Binder mutants against a Flavobacteriaceae DinB-like domain-containing protein

The target was a DinB-like domain-containing protein from Flavobacteriaceae, possibly a single domain of it.

Target sequence: MTITQIINQLGNNQYIFKSLLVLKSKEEYLWRPQPEKWCLKEIVCHLLDEERDDFRARVKHTLETPLLEMPSINPEGWVLERRYMSQNYDKQVHEFLEERNHSISWLHAQINANWNNVYQHPKLGPLSAKQFLANWLAHDYLLFGK

Starting minibinder sequence: QRKFPATDEALERAAELIIETIDTGSEESDRRFVEFIDEIFEDNPVSSFSPRFRRILKILIELFIIFAPDYEDVLEEYLRLLQ

The predicted pose of the binder on its target:
Amino acid sequence: MTITQIINQLGNNQYIFKSLLVLKSKEEYLWRPQPEKWCLKEIVCHLLDEERDDFRARVKHTLETPLLEMPSINPEGWVLERRYMSQNYDKQVHEFLEERNHSISWLHAQINANWNNVYQHPKLGPLSAKQFLANWLAHDYLLFGK
Amino acid sequence: QRKFPATDEALERAAELIIETIDTGSEESDRRFVEFIDEIFEDNPVSSFSPRFRRILKILIELFIIFAPDYEDVLEEYLRLLQ
Repeated sequence: MTITQIINQLGNNQYIFKSLLVLKSKEEYLWRPQPEKWCLKEIVCHLLDEERDDFRARVKHTLETPLLEMPSINPEGWVLERRYMSQNYDKQVHEFLEERNHSISWLHAQINANWNNVYQHPKLGPLSAKQFLANWLAHDYLLFGK
Repeated sequence: QRKFPATDEALERAAELIIETIDTGSEESDRRFVEFIDEIFEDNPVSSFSPRFRRILKILIELFIIFAPDYEDVLEEYLRLLQ
């Protein structure tokens, strides 16, 4: 799979997310399959935070400053830290879709970058910028099953 | 069981296994993904796959190969069947 193909799929997935997330009632976006599982509101807040602070940030870091240590992130801690349940669902959906649109524009500007740049992950060993991009796309499909 | 039907649950499981491969870097997780793909094709004729299932499964296999290129030869025939 090429860089262009992965970027195109991330762009196409924006429309799938819009279809899945827009026009949900309060009952729908607060529903939990089980008490310990996330509701759709928490998932959307998570998607927005991951777009900025996880997936795009890791790709950017590996492309631009691969020898610097990545900031650590705590996505599970973000639920309480960023008060997901107090957020406005429709606003978070809108912001996520805008953030993905920004990501796609940024990725297109990077198409001629060195995607073979490698970050030495302290636990996982060497990971290329292409591998971080592939991880980003794989997470989209994980979330679609939810 | 999720291992029989070619459904969205199978796609979610395949994505979970790819992410486990990324998160652990272990050969065991790589083998679990390949074994799951083998089971999908053993239990379901390719003609029964929806266009959506075929497209997403192909993408997931291609993404997995980016992380585990040693398995490309094993998975290449499945990619041909999914075209």

All structures and effects on binding described here were computational predictions, and none was measured.

Mutant 1. The mutation p.Ile66Glu replaced an isoleucine in binder helix 3 that lay against target Lys130, Gln131 and Ala134, with a backbone hydrogen bond to Gln131. When it was introduced into the starting design, predicted binding declined, so the start remained the current lead. Glu66 kept those contacts and added a salt bridge to target Lys130, which probably did not repay the cost of partly burying a charge in place of a hydrophobic group.

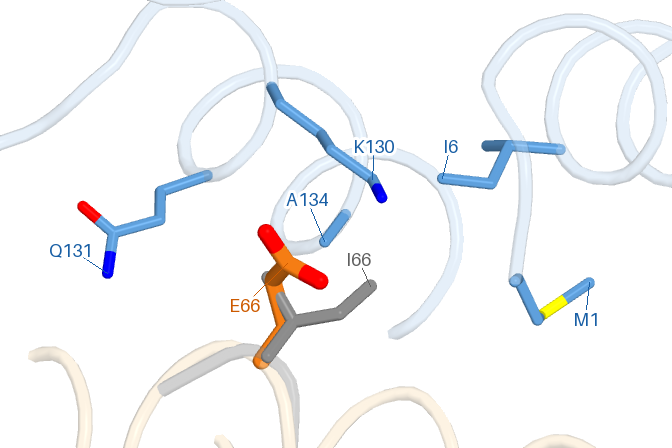
Binder p.Ile66Glu, with the old side chain in gray, the new one in orange, and target Met1, Ile6, Lys130, Gln131 and Ala134 in blue. Throughout, dashed lines are the polar contacts of just the one model drawn; a bond that most other predictions lack is treated as absent in the text.

Mutant 2. In p.Glu16Val + p.Leu60Trp + p.Ile66His, the original binder residues touched target Leu142, Tyr141 and the Lys130/Gln131/Ala134 patch, respectively. With these mutations, the binder ranked far below the current lead in predicted binding. It could not be placed reliably on the target. The bulky tryptophan may have crowded the interface, but its effect was not isolated.

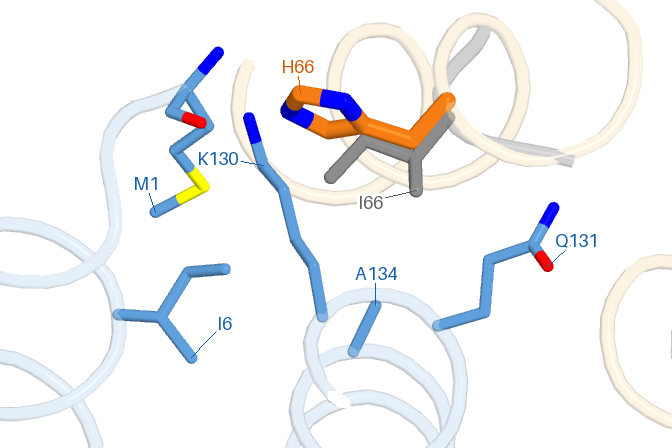
Binder p.Ile66His, overlaid on the earlier design's pose, with target Lys130, Gln131 and Ala134.

Mutant 3. The mutation p.Ile22Phe altered a residue in binder helix 1 whose only partner was target Asn135. The outcome was a predicted gain in binding, and this mutant became the current lead. Phe22 still met Asn135 and also reached target Leu127 and Phe132, suggesting that the ring covered hydrophobic surface beyond the reach of isoleucine.

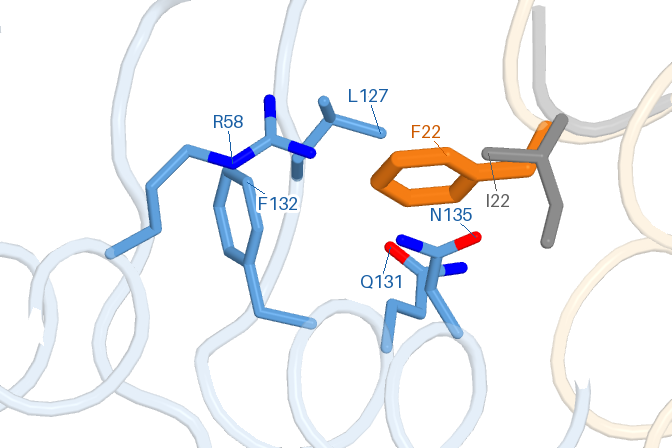
Binder p.Ile22Phe with target Leu127, Gln131, Phe132 and Asn135.

Mutant 4. This mutant combined p.Glu12Asp + p.Ala15Ser + p.Ile59Leu. Binder Glu12 touched target Gly145 and formed a salt bridge with Lys146, binder Ala15 met target Tyr141 and Leu142, and binder Ile59 met target Met1, Gln9 and Tyr141. The computed change in binding was a large decrease. Asp12 lost the salt bridge and Ser15 lost target Tyr141, while Leu59 added target Leu137. A polar serine may have suited its hydrophobic surroundings poorly, although any of the three could have contributed.

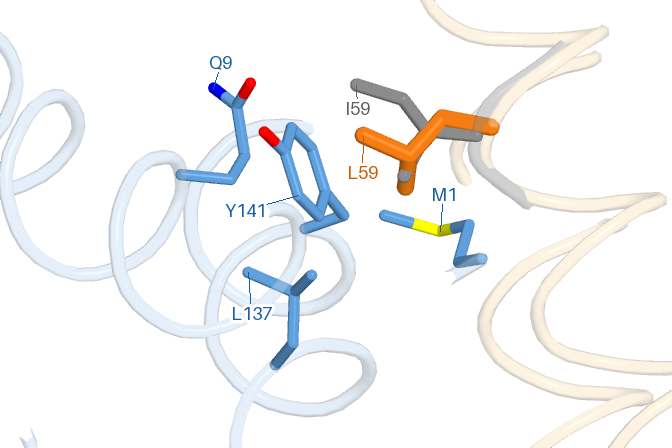
Binder p.Ile59Leu with target Met1, Gln9, Leu137 and Tyr141.

Mutant 5. The mutation p.Ile19Asn changed a residue in binder helix 1 that rested on target Ala138, His139 and Leu142. Set against the current lead, the mutant was far inferior in modelled binding. Asn19 retained only the Leu142 contact. The two side chains are of broadly similar size, so the likely cause was the exchange of hydrophobic packing for an amide that needs hydrogen-bond partners.

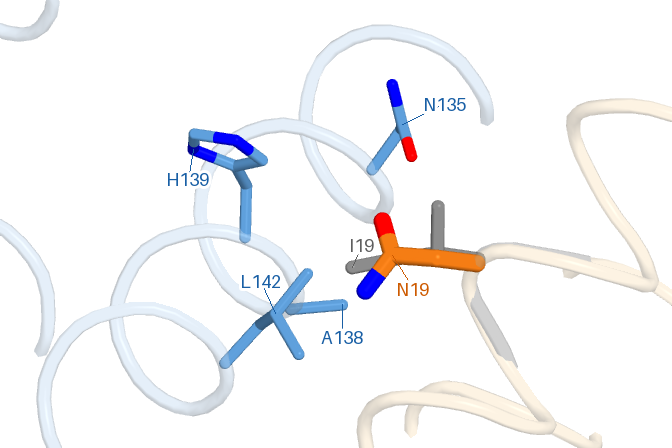
Binder p.Ile19Asn with target Asn135, Ala138, His139 and Leu142.

Mutant 6. The pair p.Phe22Ser + p.Leu60Val shortened two binder side chains, the first lying on target Leu127, Phe132 and Asn135 and the second on target Tyr141. Binding was expected to be much weaker than the current lead's. Ser22 only grazed target Leu124 and Asn135, Val60 had no lasting partner, and binder Ile66 lost its backbone hydrogen bond to target Gln131. Removing hydrophobic bulk from both helices probably loosened the fit.

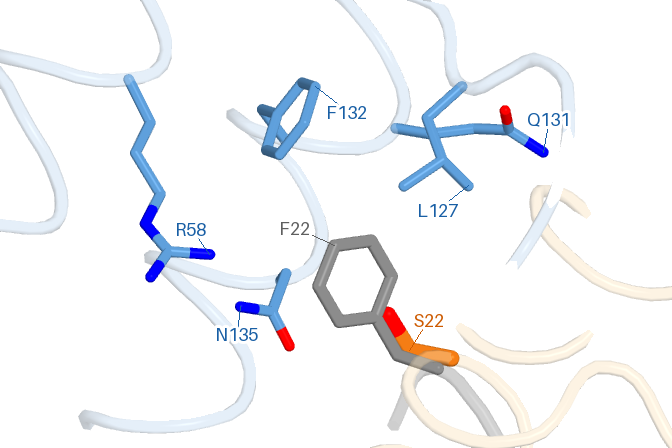
Binder p.Phe22Ser with target Leu127, Phe132 and Asn135.

Mutant 7. The mutation p.Glu12Arg reversed a charge in binder helix 1, where glutamate touched target Gly145 and paired with Lys146. When it was introduced, predicted binding improved, and the mutant became the current lead. Arg12 gave up the salt bridge but touched target Leu142 as well as Gly145. Its long aliphatic stem may have supplied packing worth more than an exposed ion pair.

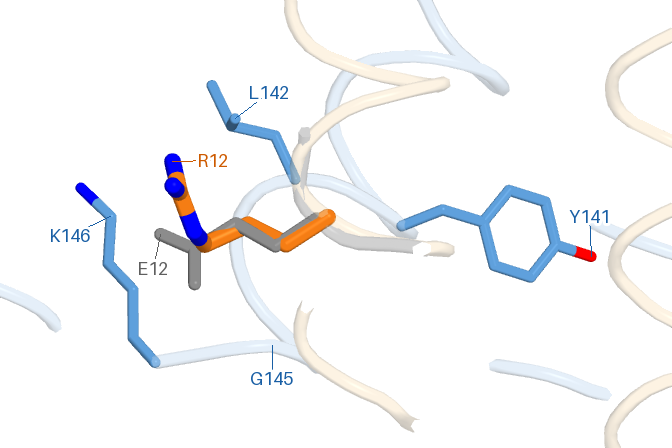
Binder p.Glu12Arg with target Tyr141, Leu142, Gly145 and Lys146.

Mutant 8. The pair p.Glu62Leu + p.Leu63Tyr changed neighbors in binder helix 3. Both touched target Met1, and Leu63 also met target Ile6, Ala134, Leu137 and Ala138. With this pair, the design likely ranked far below the current lead as a binder. No dependable bound arrangement emerged. Tyrosine may have been too large or polar for that hydrophobic patch, though the change at position 62 could also have mattered.

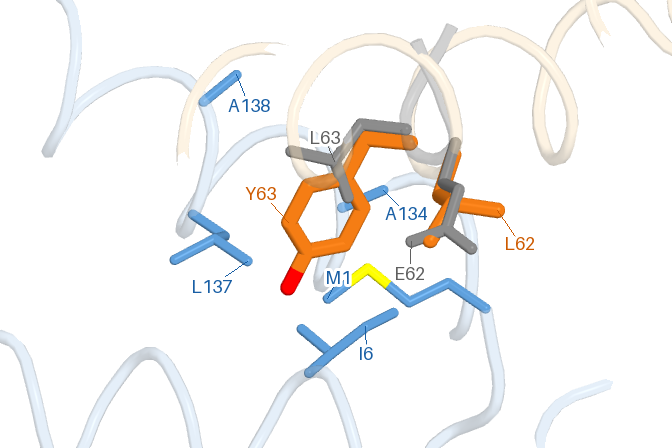
Binder p.Glu62Leu + p.Leu63Tyr, overlaid on the earlier design's pose, with target Met1, Ile6, Ala134, Leu137 and Ala138.

Mutant 9. The pair p.Arg2Pro + p.Asp30Lys altered a binder loop and helix 2, at positions with no persistent target contact. The outcome was a gain in predicted binding, and both mutations were carried forward. Neither new residue engaged the target, so the contacts did not explain the gain.

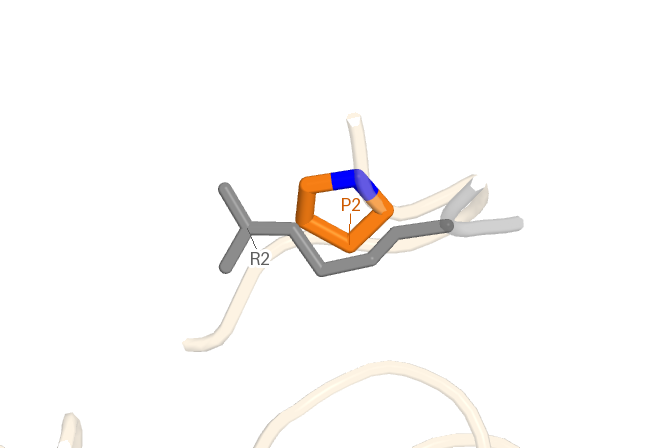
Binder p.Arg2Pro, with no target residue close enough to draw.

Mutant 10. In p.Glu9Gln + p.Ile56Met, binder Glu9 in helix 1 had brushed target Gly145, and binder Ile56 in helix 3 had leaned on target Tyr141. Essentially no change in binding was computed, and the current lead stayed. Gln9 made no consistent contact, while Met56 still met Tyr141, apparently an adequate hydrophobic substitute.

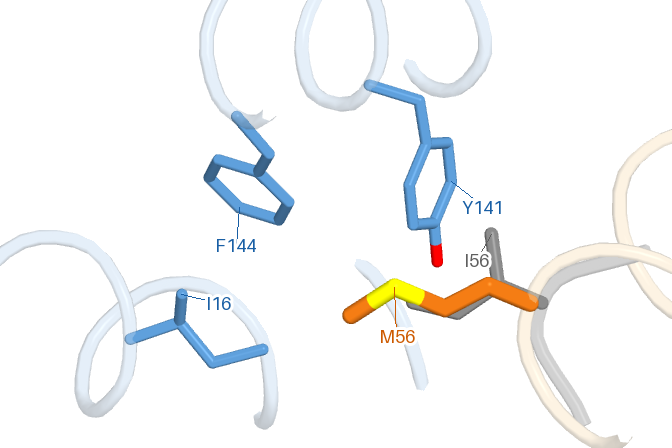
Binder p.Ile56Met with target Ile16, Tyr141 and Phe144.

Mutant 11. The combination p.Glu16Asp + p.Phe22Leu + p.Ile66Tyr changed the binder's partners for target Leu142, the Leu127/Phe132/Asn135 patch and the Lys130/Gln131/Ala134 patch, respectively. Compared with the current lead, its predicted binding was far inferior. Asp16 kept its contact, and Leu22 lost target Phe132. Tyr66 stopped packing against target Gln131 but kept the backbone hydrogen bond, reached target Ile6 and hydrogen-bonded to the backbone of target Met1. The lost packing may have outweighed these additions, but no single mutation could be blamed.

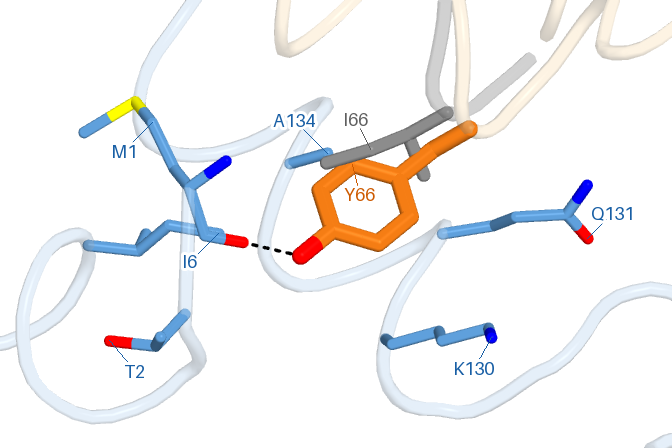
Binder p.Ile66Tyr with target Met1, Ile6, Lys130, Gln131 and Ala134.

Mutant 12. The mutation p.Phe4Ile fell in the binder's N-terminal loop, at a residue with no regular target partner. Binding was expected to be on par with the current lead's, and the mutation was not kept. Ile4 likewise stayed out of the interface, which probably explained the indifference.

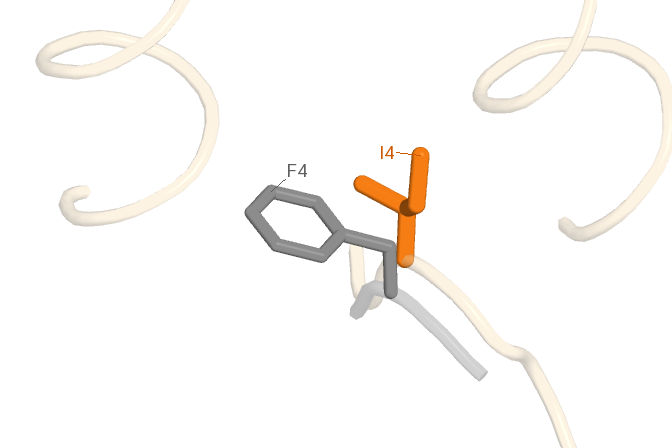
Binder p.Phe4Ile, with no target residue near enough to show.

Mutant 13. This mutant carried p.Ala15Leu + p.Glu16Met + p.Ile66Asn. Binder Ala15 sat against target Tyr141 and Leu142, binder Glu16 against Leu142, and binder Ile66 against target Lys130, Gln131 and Ala134. When the three were introduced into the current lead, predicted binding declined sharply. The binder's placement was too uncertain to assign contacts. Crowding at position 15 and lost hydrophobicity at position 66 were both plausible causes.

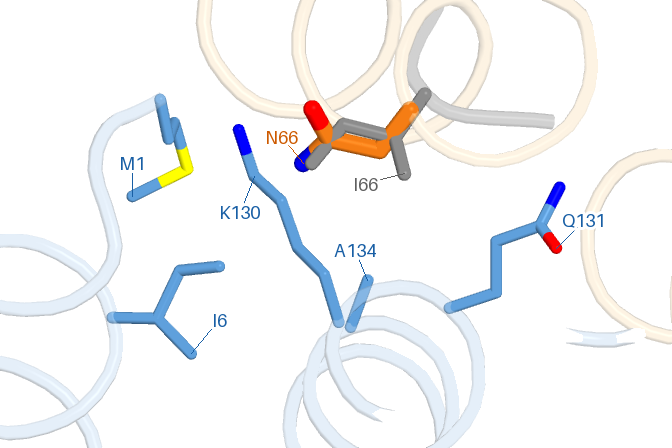
Binder p.Ile66Asn with target Lys130, Gln131 and Ala134.

Mutant 14. The pair p.Arg12Asp + p.Ile19Ser lay in binder helix 1, where Arg12 touched target Leu142 and Gly145, and Ile19 touched target Ala138, His139 and Leu142. With these mutations, the binder ranked below the current lead in modelled binding. Asp12 kept only Gly145, and Ser19 merely skimmed Leu142. Short polar side chains probably left this part of the target poorly covered, consistent with mutant 5.

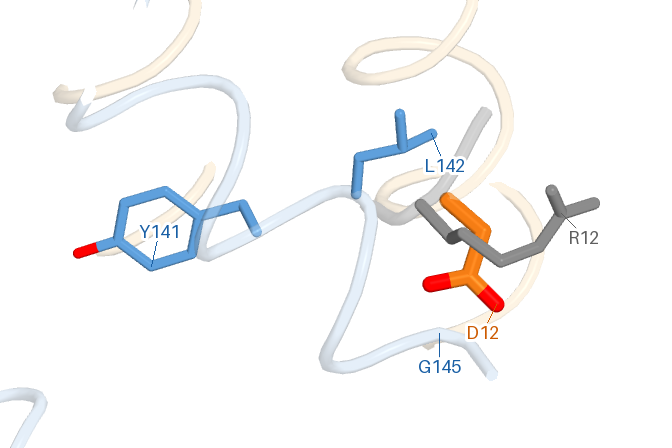
Binder p.Arg12Asp with target Tyr141, Leu142 and Gly145.

Mutant 15. The mutation p.Asp8Ser removed a charge early in binder helix 1, at a residue in glancing contact with target Gly145. The predicted outcome was no real change in binding, and Asp8 was retained. Ser8 made the same faint contact, suggesting that the charge mattered little in this background.

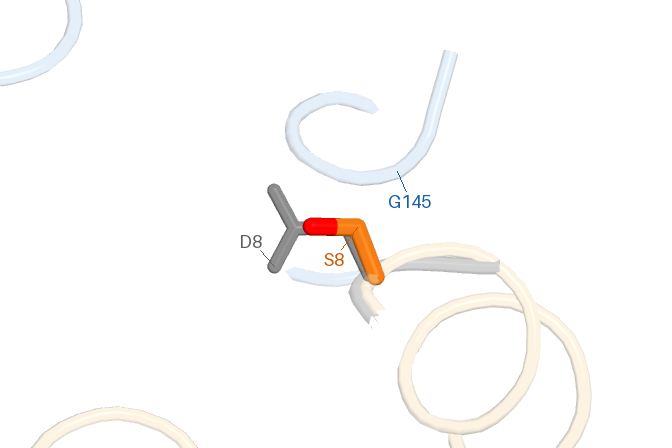
Binder p.Asp8Ser with target Gly145.

Mutant 16. The mutation p.Asp23Glu lengthened a side chain in binder helix 1 that just reached target Leu124. The computed effect on binding was negligible, and the current lead stayed. Glu23 had the same charge and the same marginal contact, so the extra methylene apparently added nothing.

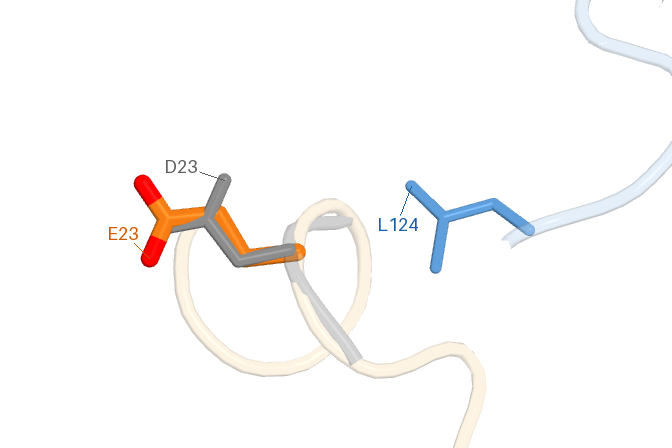
Binder p.Asp23Glu with target Leu124.

Mutant 17. In p.Ala15Val + p.Phe22Met, binder Ala15 had touched target Tyr141 and Leu142, and binder Phe22 had touched target Leu127, Phe132 and Asn135. Set against the current lead, the mutant was indistinguishable in predicted binding and was not adopted. Val15 kept both partners, while Met22 met target Asn135 and Ala138. Binder Arg12 and Glu16 lost target Leu142, and binder Phe67 lost target Asn135. The contacts did not readily explain the tie, though the two hydrophobic replacements may have allowed a different but comparable fit.

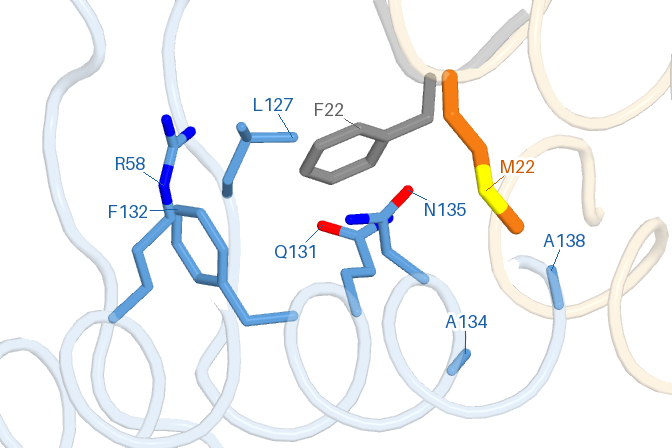
Binder p.Phe22Met with target Leu127, Phe132, Asn135 and Ala138.

Mutant 18. This mutant combined p.Ile18Val + p.Leu63Val + p.Val74Glu. Binder Ile18 grazed target Ala138, binder Leu63 met target Met1, Ile6, Ala134, Leu137 and Ala138, and binder Val74 in helix 4 had no stable target contact. Binding was expected to be stronger than the current lead's, and all three were carried forward. Val63 kept only Ala134, while contacts at the other two positions were unchanged. Elsewhere, binder Asp8 and Arg12 gained target Phe144, Arg12 left target Gly145, and binder Phe22 gained target Gln131. The binder may have settled differently against the target's C-terminal loop, but no mutation could be credited alone.

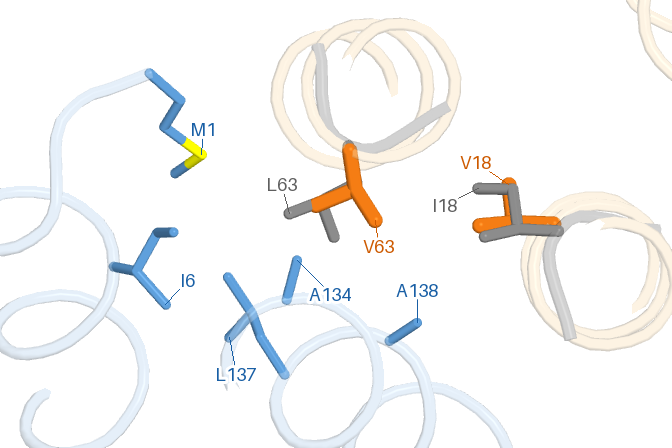
Binder p.Ile18Val + p.Leu63Val with target Met1, Ile6, Ala134, Leu137 and Ala138.

Mutant 19. The mutations were p.Arg12Val + p.Phe22Ser + p.Ile59Phe. Binder Arg12 lay along target Leu142, Phe144 and Lys146 and hydrogen-bonded to the Phe144 backbone. Binder Phe22 covered target Leu127, Gln131, Phe132 and Asn135, and binder Ile59 met target Met1, Gln9, Leu137 and Tyr141. When the three were introduced into the current lead, predicted binding fell steeply. No trustworthy complex was obtained. Lost reach at positions 12 and 22 and added bulk at 59 could each have contributed.

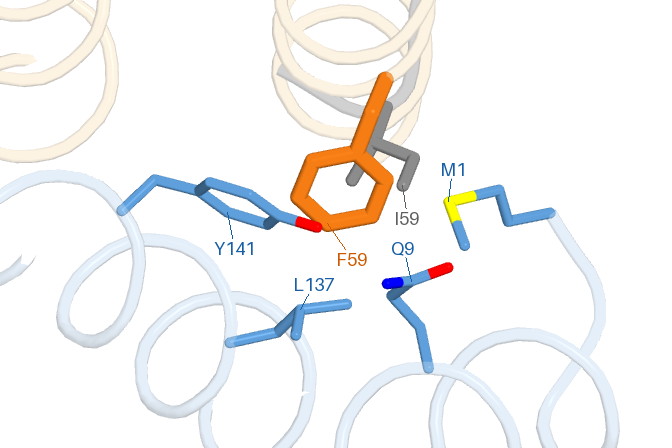
Binder p.Ile59Phe with target Met1, Gln9, Leu137 and Tyr141.

The best design overall was mutant 18, which ranked far above the start in predicted binding and had a confidently modelled interface. It carried p.Arg2Pro + p.Glu12Arg + p.Ile18Val + p.Ile22Phe + p.Asp30Lys + p.Leu63Val + p.Val74Glu.

Final sequence: QPKFPATDEALRRAAELVIETFDTGSEESKRRFVEFIDEIFEDNPVSSFSPRFRRILKILIEVFIIFAPDYEDELEEYLRLLQ

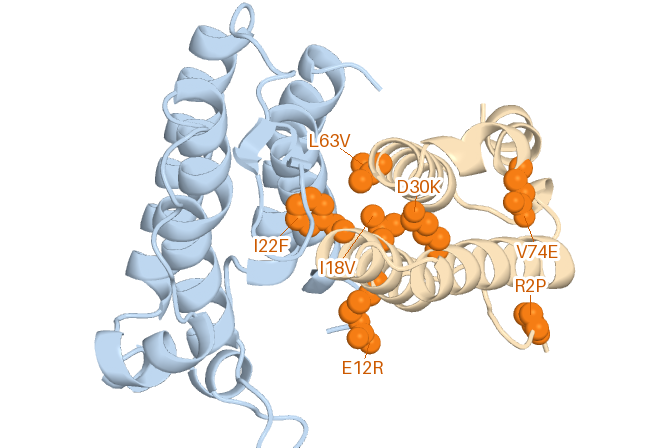
The whole final complex, with the target in pale blue, the binder in pale orange and side chains that differ from the start as orange spheres.

The predictions favored a largely hydrophobic face on binder helices 1 and 3, laid along the target from Leu127 to its C-terminal loop. On helix 1, single mutations supported a long arginine over glutamate at 12, beside target Leu142 and Phe144; a hydrophobic isoleucine at 19, against target Ala138, His139 and Leu142; and phenylalanine at 22, reaching target Leu127 and Phe132. Methionine at 22 was tolerated alongside valine at 15, where the best design kept a small alanine.

On helix 3, the favored design placed aliphatic Ile56, Ile59 and Leu60 around target Tyr141, a compact Val63 on target Ala134, and hydrophobic Ile66 and Phe67 over target Gln131 and Ala134. The predictions disfavored a polar residue at binder position 19, and glutamate at 66 despite its salt bridge. On the weaker evidence of combined mutations, they also argued against serine at 22, aspartate at 12, serine or leucine at 15, other polar replacements at 66, and large aromatic side chains at 59, 60 or 63.